Designing a minibinder against cytidylate kinase

The target is cytidylate kinase from Actinoplanes toevensis.

Target sequence: MTGPRTVVLNGDLGSGKTTVSVALAERLGVRRVSIGDLYRQMAAEHGMTALQFNLHAELDDKIDHHIDQLQHDIAASGEPLVVDSRLAWHFFRGAYKVHLVTDPLVAARRVLGRPGGPVEQYTSIEDACTQLAARSESERQRFLTRYGADKTRLQNYDLICDTTSASPADIVTRIIECAAAPACFLDPHRVRQTSSTESDGEIVVLHQNPHFFAVCGGLRLDAAVRAGETLIPVQLVNEAEKVP

Starting binder sequence: ESEADRMLEFLEELLRRLRERFPNPQQAFFRLQDFNDDFGDDSGITITLNPDGSITITSPSITVTVP

Backbone model:
């Protein structure tokens, strides 16, 4: 019980994944591993720069095979880590699996607001949001084809945290406190309601990526919004039974 | 040559291979953006998908466009 458990994180561009993973690794006192670190490690082992290694790896498939094997070996080592890679949840089976979700417009603003961000590529924030969603879908299809892995299935993960408004410190605290059981924490402003959801009971939500819809608990949601909360516990409906 | 220029050369080579495999330039564009972002460095590289389907890669000193 005294040693930290390996934590793996994923999230789309603009989710704050890098900031959260750096802060988490510092808080836990463990090494952080990103996909860029894996490329650099492999290149160094072959006496090359990361760029030279990628040119010699020939094609995406061969690069993916090397990265897959390295992640498997690191997972088997038993070293407690914070792993920040797109598909770490697939390779680190015994790890605590954290998925970060973010309002698409907020994520788009974060991407465009980075130093040197791609502001000229898009005609509007809404255009950026649409194109980033298409990019994320392209990645999803690639992972489905190669690994049979669907990154949007929330059942993959132990903890889901919404980074729309919550601070990185709050997210890190939630990760550390919740490392025992499946949990989902959403920004209450992100949960869409209808009049049929007005109840005092537990907040139950339906996930239709990238959106969340309240099935019940709307009065509790309203109270959370008025209280200024940025993360609230919700219960997910089984997504697989809704759409074939 | 600079680190950004070397990165541009790598991305150009990767893009030419992706374009051979993907008739839709947007798929190649997304993959190229993902690869550039995976390194996590401020590369100084801008990648743009043009209306005609070509893709432009720009460093501070070099600009290359691939059909």
């Amino acid at each position: 019980m005294t040693g930290p458990r390996t934590v793996v994180l994923n999230g789309d561009l603009g989710s704050g994944k890098t900031t959260v993973s750096v802060a988490l690794a510092e808080r836990l006192g463990v090494r952080r591993v990103s996909i860029g670190d894996l490329y650099r490690q492999m290149a160094a082992e072959h006496g090359m720069t990361a760029l030279q290694f990628n040119l010699h790896a020939e094609l995406d498939d061969k690069i993916d095979h090397h990265i897959d094997q390295l992640q498997h070996d690191i997972a088997a080592s038993g070293e407690p880590l914070v792993v920040d890679s797109r598909l770490a949840w697939h390779f680190f089976r015994g790890a605590y699996k954290v998925h970060l979700v973010t309002d698409p417009l907020v994520a788009a603003r974060r991407v465009l607001g980075r130093p040197g961000g791609p502001v000229e590529q898009y005609t509007s924030i809404e255009d950026a949001c649409t194109q980033l969603a298409a990019r994320s879908e392209s990645e999803r299809q690639r992972f489905l084809t190669r690994y049979g892995a669907d990154k949007t299935r929330l059942q993959n993960y132990d903890l889901i945290c919404d980074t729309t408004s919550a601070s990185p410190a709050d997210i890190v605290t939630r990760i550390i406190e919740c490392a025992a059981a499946p949990a989902c924490f959403l920004d209450p402003h992100r949960v869409r309601q209808t009049s049929s959801t007005e109840s005092d009971g537990e907040i139950v939500v339906l996930h239709q990526n990238p959106h969340f819809f309240a099935v019940c608990g709307g009065l509790r949601l309203d109270a959370a919004v008025r209280a200024g909360e940025t993360l609230i516990p919700v219960q997910l409906v089984n997504e697989a039974e809704k759409v074939p | 040559e600079s680190e950004a220029d070397r990165m541009l050369e790598f991305l150009e080579e990767l893009l030419r291979r992706l374009r051979e495999r993907f008739p839709n330039p947007q798929q190649a564009f997304f993959r190229l953006q993902d690869f550039n972002d995976d390194f996590g460095d401020d590369s100084g590289i801008t990648i743009t998908l043009n209306p005609d389907g070509s893709i432009t890669i720009t460093s501070p000193s070099i600009t290359v466009t691939v059909p």

Every structure and binding outcome here is computed rather than measured.

Following Arg17→Gln + Leu18→Phe, how does the binder compare with the starting design? Prediction: it binds better. In the binder's first helix, Leu18 has no stable partner, whereas Phe18 lies against the target's Leu55 and Glu58. Gln17 keeps the contact with target Leu59. The larger ring plausibly fills a gap, though the pose also shifts and neither mutation is tested alone. This mutant becomes the reference, the best design so far, on which new mutants are built.

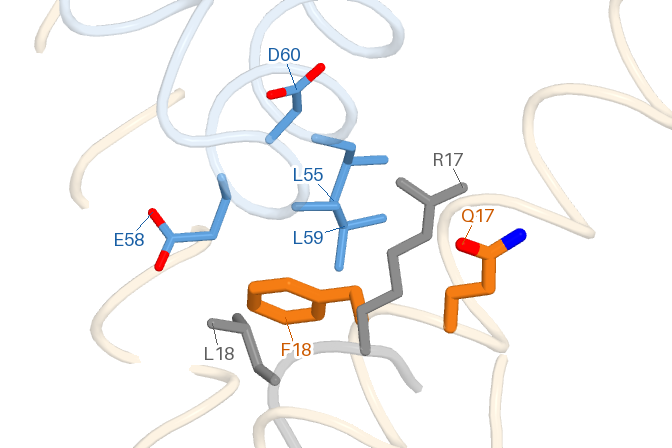
Arg17→Gln + Leu18→Phe near target Leu55, Glu58 and Leu59, with old side chains gray, new ones orange and target residues blue. Only one of the repeated predictions is pictured each time, with dashes for its possible hydrogen bonds; the discussion ignores those that don't recur across predictions.

Is the predicted effect of Leu14→Val + Asp34→Lys on affinity positive, negative, or null? Prediction: strongly negative. The mutant cannot be placed reliably on the target. In the reference, Leu14 rests against target Gln52, Leu55 and His56, while Asp34, in the second helix, forms a salt bridge with target Arg135. Lysine would likely repel that arginine, and the shorter valine may add to the damage.

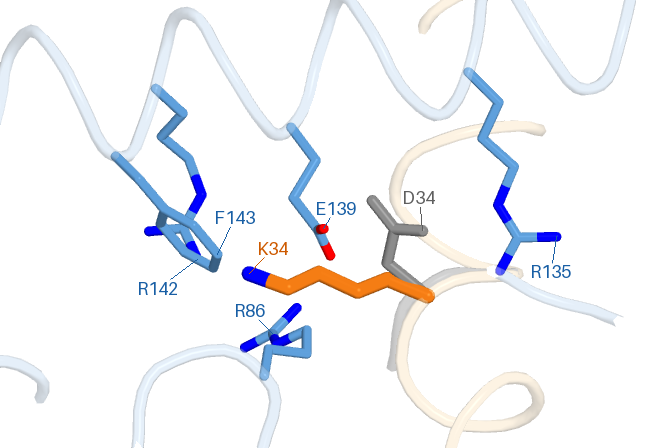
Asp34→Lys, overlaid on the reference pose, near target Arg86, Arg135, Glu139 and Arg142.

Is predicted binding lower or higher after Gln27→Glu + Phe35→Tyr? Prediction: lower. In the second helix, Tyr35 gains a hydrogen bond to target Glu58 but loses phenylalanine's contact with Leu55. Glu27 gives up a faint touch on target Ser138. The lost hydrophobic packing may outweigh the polar gains, which include a salt bridge from binder Asp41 to target Arg114.

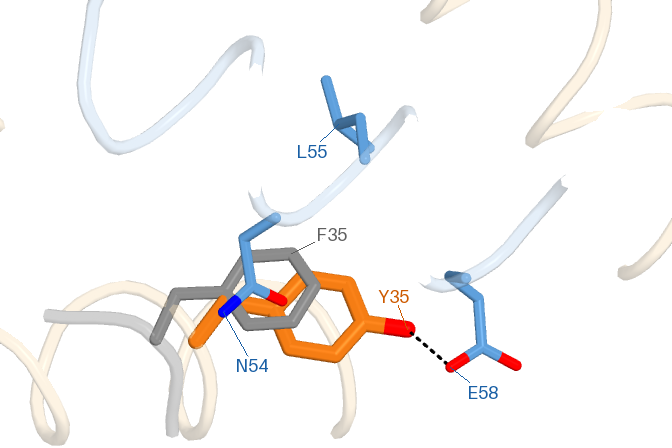
Phe35→Tyr beside target Asn54, Leu55 and Glu58.

How does the binder compare with the reference following Met7→Asp + Phe30→Glu + Phe39→Thr? Prediction: it binds worse. Asp7 keeps a backbone hydrogen bond to target Gln52 but leaves Met48. Glu30 loses the ring's packing against target Ala134 and Arg135. Thr39 only grazes the target, where Phe39 meets its Ala50 and Asn54 and bonds through the backbone to Arg40. Each mutation removes hydrophobic contact, so all may contribute.

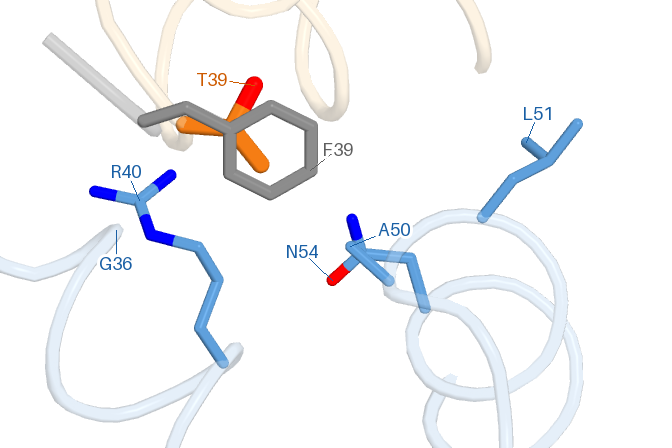
Phe39→Thr near target Gly36, Arg40, Ala50 and Asn54.

Do Leu14→Val + Phe39→Trp have a positive, negative, or null effect on modelled affinity? Prediction: negative. Trp39 spreads onto target Tyr39, Ala43 and Phe53. Meanwhile Val14 trades target Gln52 and His56 for Leu59, and binder Phe18 comes off target Leu55. A broader footprint at one site apparently fails to make up for disturbed packing along the first helix.

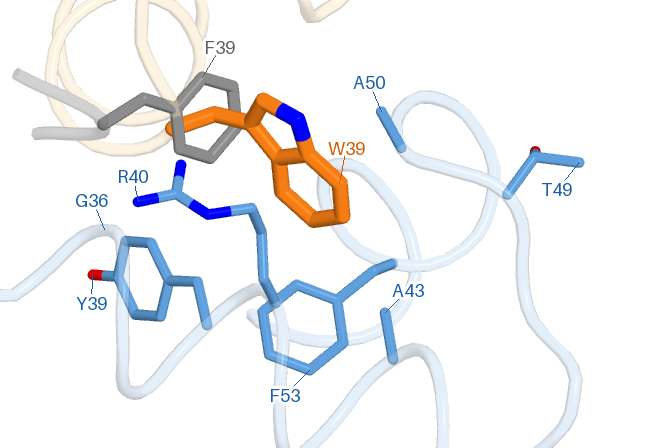
Phe39→Trp among target Tyr39, Arg40, Ala43, Ala50 and Phe53.

After Gln17→Glu + Phe29→Pro + Asp34→Glu, is predicted binding lower or higher? Prediction: far lower. No dependable complex emerges, so the cause is uncertain. In the reference, these binder positions meet target Leu59, Gln121 and Arg135, respectively. Proline lacks the backbone hydrogen that helices rely on and could distort the second helix, while the longer Glu34 could misplace the charge needed for a salt bridge.

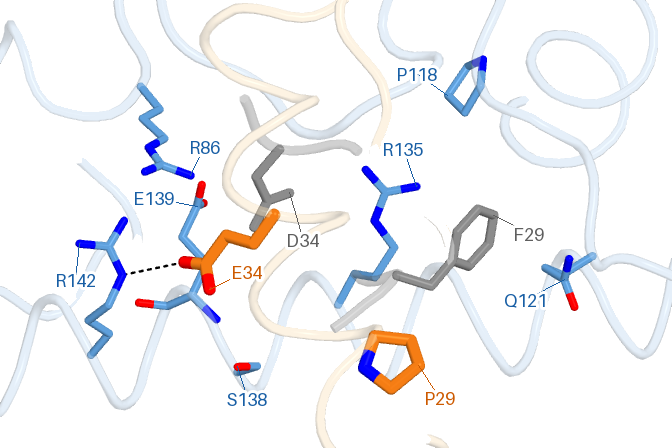
Asp34→Glu and Phe29→Pro with target Arg86, Gln121, Arg135 and Arg142.

Following Phe10→His + Leu15→Ile + Asp38→Met, how does the mutant compare with the reference? Prediction: it binds much worse. Asp38, in the second helix, pairs with target Arg86, whereas the uncharged Met38 settles against target Tyr39. His10 loses target Met48, and Ile15 keeps only a trace of leucine's contact with target Leu55. The missing salt bridge is a likely cause, alongside the thinner packing.

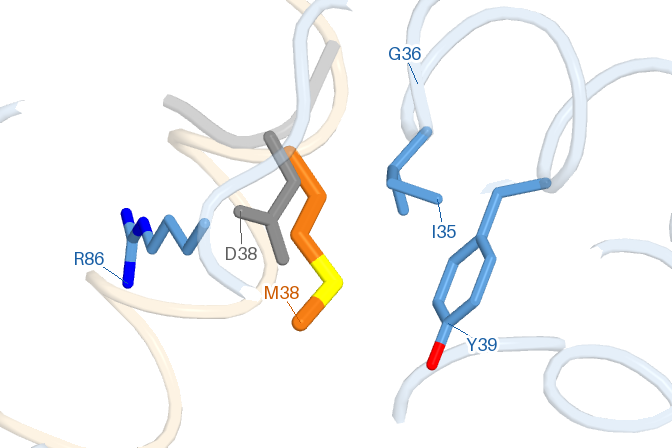
Asp38→Met near target Ile35, Gly36, Tyr39 and Arg86.

Is the computed effect of Arg21→Trp + Asp38→Glu + Ile57→Val positive, negative, or null? Prediction: strongly negative. Glu38 still touches target Arg86 but forms no salt bridge, suggesting that side-chain length matters here as well as charge. Trp21 exchanges a hydrogen bond to the backbone of target Glu58 for packing against Leu59, and Val57, in the binder's second strand, scarcely reaches target Leu51. Either could share the blame.

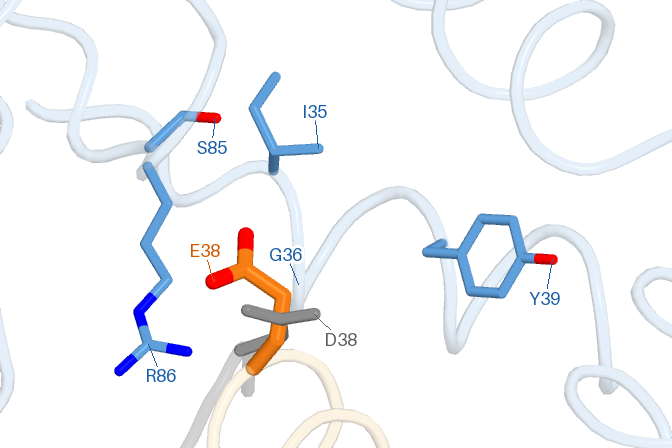
Asp38→Glu beside target Ile35, Tyr39, Ser85 and Arg86.

Is modelled binding lower or higher after Phe35→Met + Phe39→Leu? Prediction: higher. Met35 retains the ring's target partners, Asn54, Leu55 and Glu58. Leu39 keeps the backbone hydrogen bond to target Arg40 and the contact with Ala50, while trading Asn54 for Leu51. The contacts change little, but these slimmer hydrophobic side chains may fit the target's helices more comfortably than rigid rings. Both mutations enter the reference.

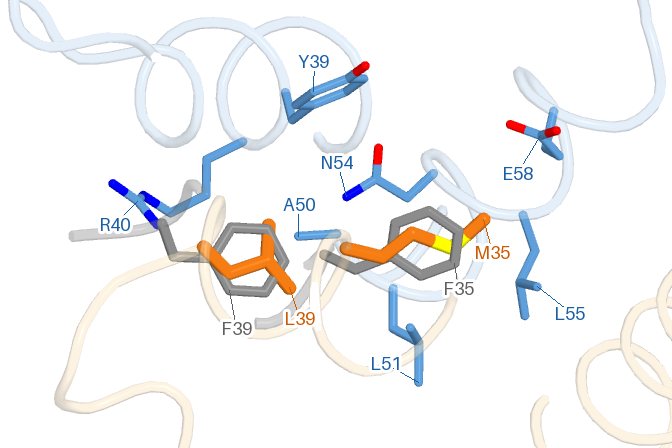
Phe35→Met + Phe39→Leu with target Arg40, Ala50, Leu51, Asn54, Leu55 and Glu58.

With Phe30→Trp + Leu49→Thr, how does the binder compare with this reference? Prediction: it binds comparably. Trp30 preserves the packing against target Ala134 and Arg135 and adds Ser138, so either aromatic ring seems to serve. Position 49, in the binder's first strand, only brushes target Gln121 before and after. Neither mutation is kept.

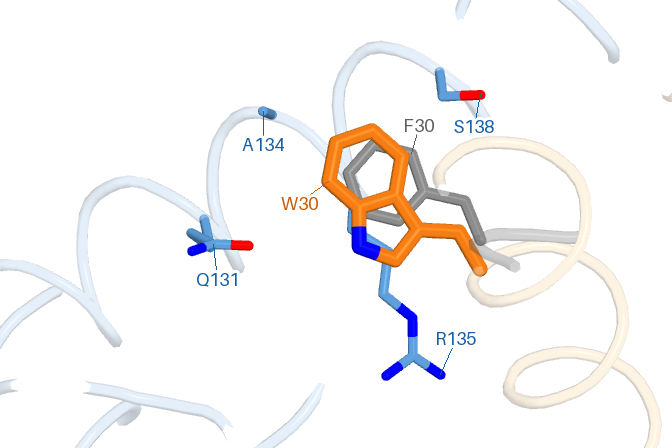
Phe30→Trp near target Gln131, Ala134, Arg135 and Ser138.

Is the effect of Leu14→His + Leu39→Met on expected affinity positive, negative, or null? Prediction: negative. His14 hydrogen-bonds to target His56 and reaches Leu59, but leaves Gln52. Met39 picks up target Tyr39 and Asn54 at the expense of Leu51. Binder Met7 and Arg21 also lose packing. Leucine's shape may suit one or both sites better than these replacements do.

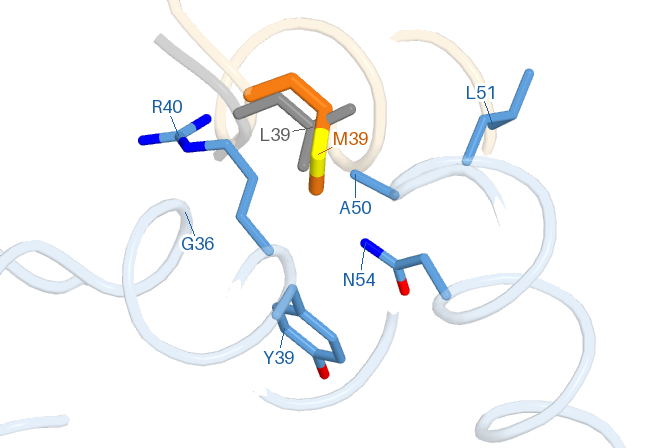
Leu39→Met among target Tyr39, Arg40, Ala50, Leu51 and Asn54.

Does predicted binding end up lower or higher after Arg21→Glu + Arg31→Ala? Prediction: lower. Ala31 removes a positive charge from beside target Arg142, but also removes a salt bridge to target Glu58. Glu21 still touches target Leu59, though its negative charge may be unwelcome near Glu58. Binder Asp34 also loses a salt bridge to target Arg86. Relieving the repulsion apparently does not repay these costs.

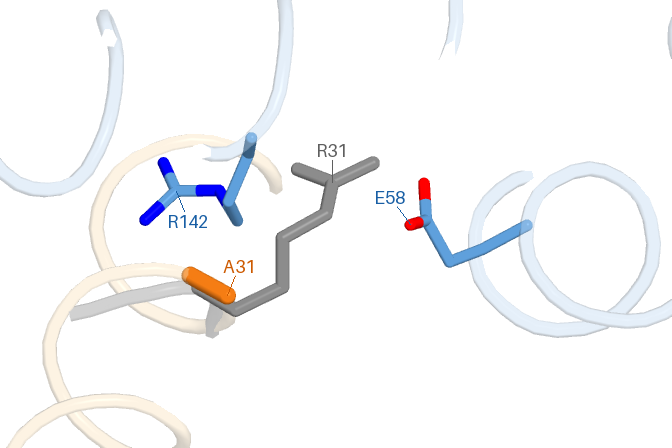
Arg31→Ala with target Glu58 and Arg142.

Following Leu14→Ser + Gln27→Leu, how does the binder fare against the reference? Prediction: it binds worse. The small Ser14 keeps target Leu55 and hydrogen-bonds to His56, but no longer nestles against Gln52 and His56. Leu27 cannot make the hydrogen bond that Gln27 now offers target Ser138. The chemistry looks mismatched at both sites, with a polar group where bulk fits and a greasy one facing a hydroxyl.

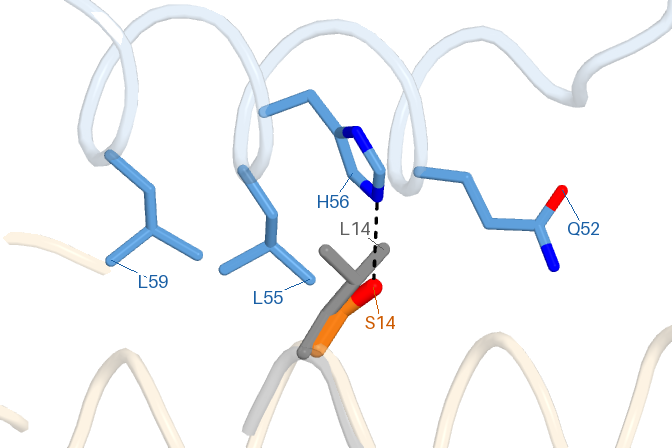
Leu14→Ser beside target Gln52, Leu55, His56 and Leu59.

Is the predicted effect of Met7→Gln + Arg31→Ile + Asp34→His positive, negative, or null? Prediction: negative. His34 forfeits the salt bridges to target Arg86 and Arg135, and Ile31 forfeits the one to target Glu58. Gln7 swaps packing against target Met48 for a side-chain hydrogen bond to Gln52. His34 still reaches both arginines through hydrogen bonds involving backbone atoms, but these seem a poor substitute for paired charges.

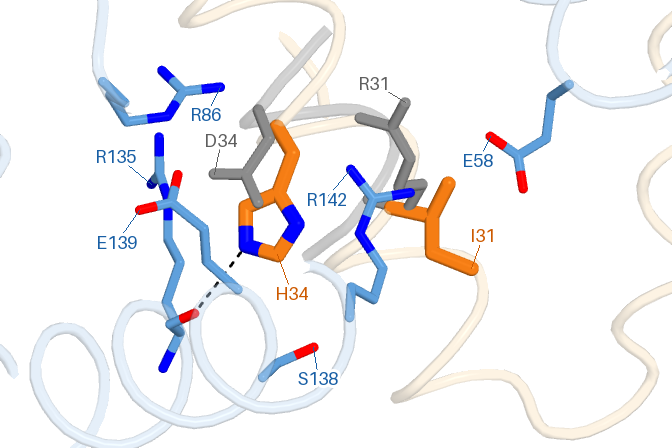
Asp34→His and Arg31→Ile near target Glu58, Arg86, Arg135 and Arg142.

Is computed binding lower or higher after Phe18→His + Phe30→Ile + Leu39→Val? Prediction: far lower. The mutant has no trustworthy bound arrangement to inspect. The mutations alter the side chains facing target Leu55 and Glu58, Ala134 and Arg135, and Ala50 and Leu51, respectively. All are smaller, and isoleucine and valine branch close to the backbone, which can hinder a helix. Several anchors may therefore weaken at once.

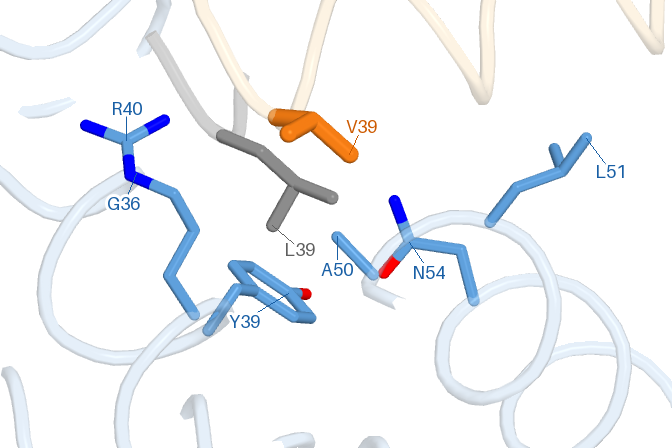
Leu39→Val with target Arg40, Ala50, Leu51 and Asn54.

How does the binder compare with the reference after Phe10→Glu + Arg21→Lys + Phe22→Tyr? Prediction: it binds better. Lys21 stays against target Leu59 while forming a salt bridge with Glu58 and a hydrogen bond to its backbone. Tyr22, in the following loop, keeps its ring on that glutamate and adds a hydrogen bond. Glu10 and binder Met7 largely withdraw from target Met48 and Gln52, so the gain probably arises around Glu58. All three mutations are carried forward.

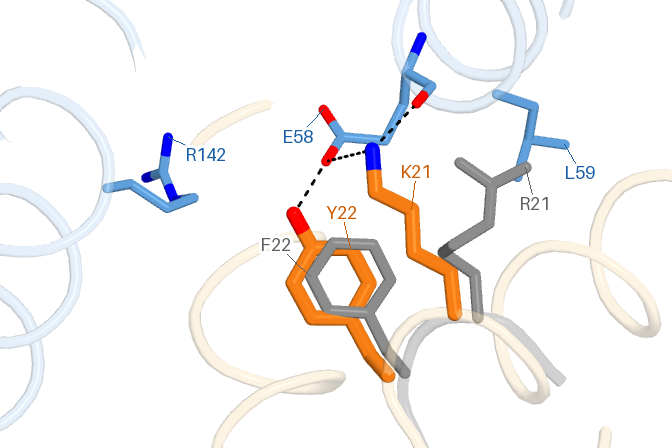
Arg21→Lys and Phe22→Tyr near target Glu58, Leu59 and Arg142.

Do Met7→Glu + Asp42→Glu + Pro67→Asn have a positive, negative, or null effect on predicted affinity? Prediction: essentially null. Binder position 7 only skims the target with either side chain. In the binder's loops, Glu42 gains a glancing contact with target Arg40, and position 67 remains without a lasting partner. These sites appear peripheral, and the reference stands.

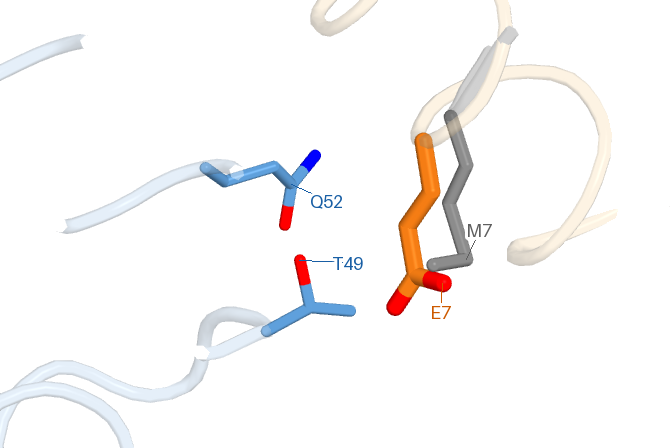
Met7→Glu beside target Thr49 and Gln52.

Is predicted binding lower or higher after Ser43→Glu + Ile57→Val? Prediction: neither, it is about the same. Glu43, in a binder loop, forms a salt bridge with target Arg40 where serine has no regular contact. Binder position 57 hardly meets target Leu51 either way. A salt bridge from a loop may gain little once water is displaced and motion restricted. The mutations are not kept.

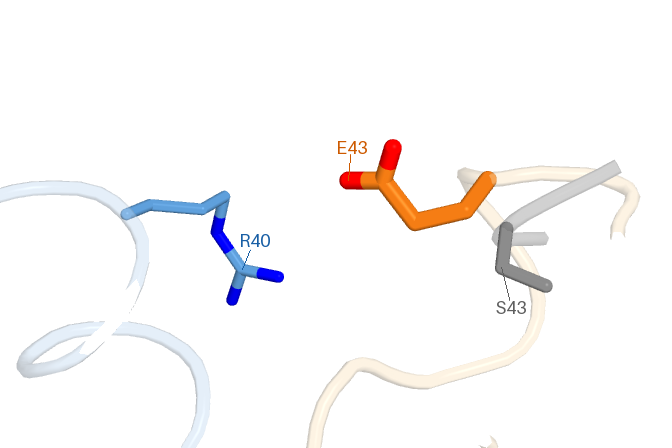
Ser43→Glu with target Arg40.

The best design overall carries Phe10→Glu + Arg17→Gln + Leu18→Phe + Arg21→Lys + Phe22→Tyr + Phe35→Met + Phe39→Leu. It is predicted to bind far better than the starting design, and its interface is modelled with confidence.

Final binder sequence: ESEADRMLEELEELLRQFREKYPNPQQAFFRLQDMNDDLGDDSGITITLNPDGSITITSPSITVTVP

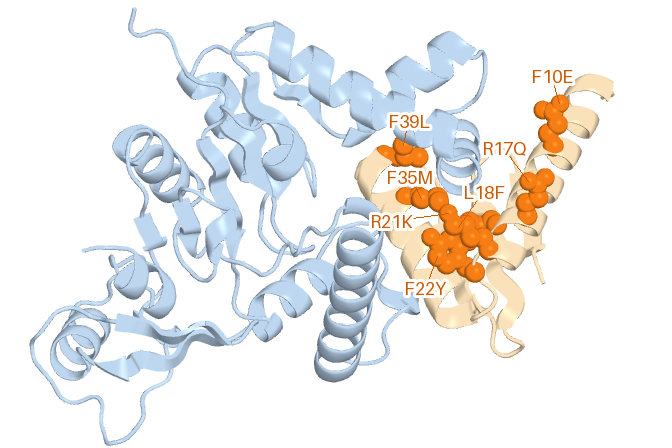
The final complex, with the target pale blue, the binder pale orange and side chains that differ from the start as orange spheres.

What does this target want from a binder? Since the mutations come in groups, each preference is an inference. The predictions favor short acidic side chains on the second helix, facing the target's arginines. In the final model, binder Asp34 pairs with target Arg86, Arg135 and Arg142, and binder Asp38 with Arg86. Every mutant replacing either aspartate fares worse, even with glutamate. Binder Asp37 and Asp41, never varied, add salt bridges to target Arg135 and Arg114.

Along the target's helical surface from Ala50 to Leu59, the predictions favor well-fitted hydrophobic side chains: the binder's Leu14, Leu15, Phe18, Met35 and Leu39. They also favor an aromatic ring at binder position 30, against target Ala134 and Arg135. Around target Glu58 they prefer positive charges and hydrogen-bond donors, supplied by the binder's Lys21, Tyr22 and Arg31.

The predictions argue against smaller or polar replacements for binder Leu14, moving away from leucine at 39, removing the positive charges at 21 and 31, and putting proline in the second helix. Peripheral binder positions such as 42, 43, 49 and 67 look tolerant but offer little. New polar contacts seem most useful when the packing and salt bridges at the center of the interface stay intact.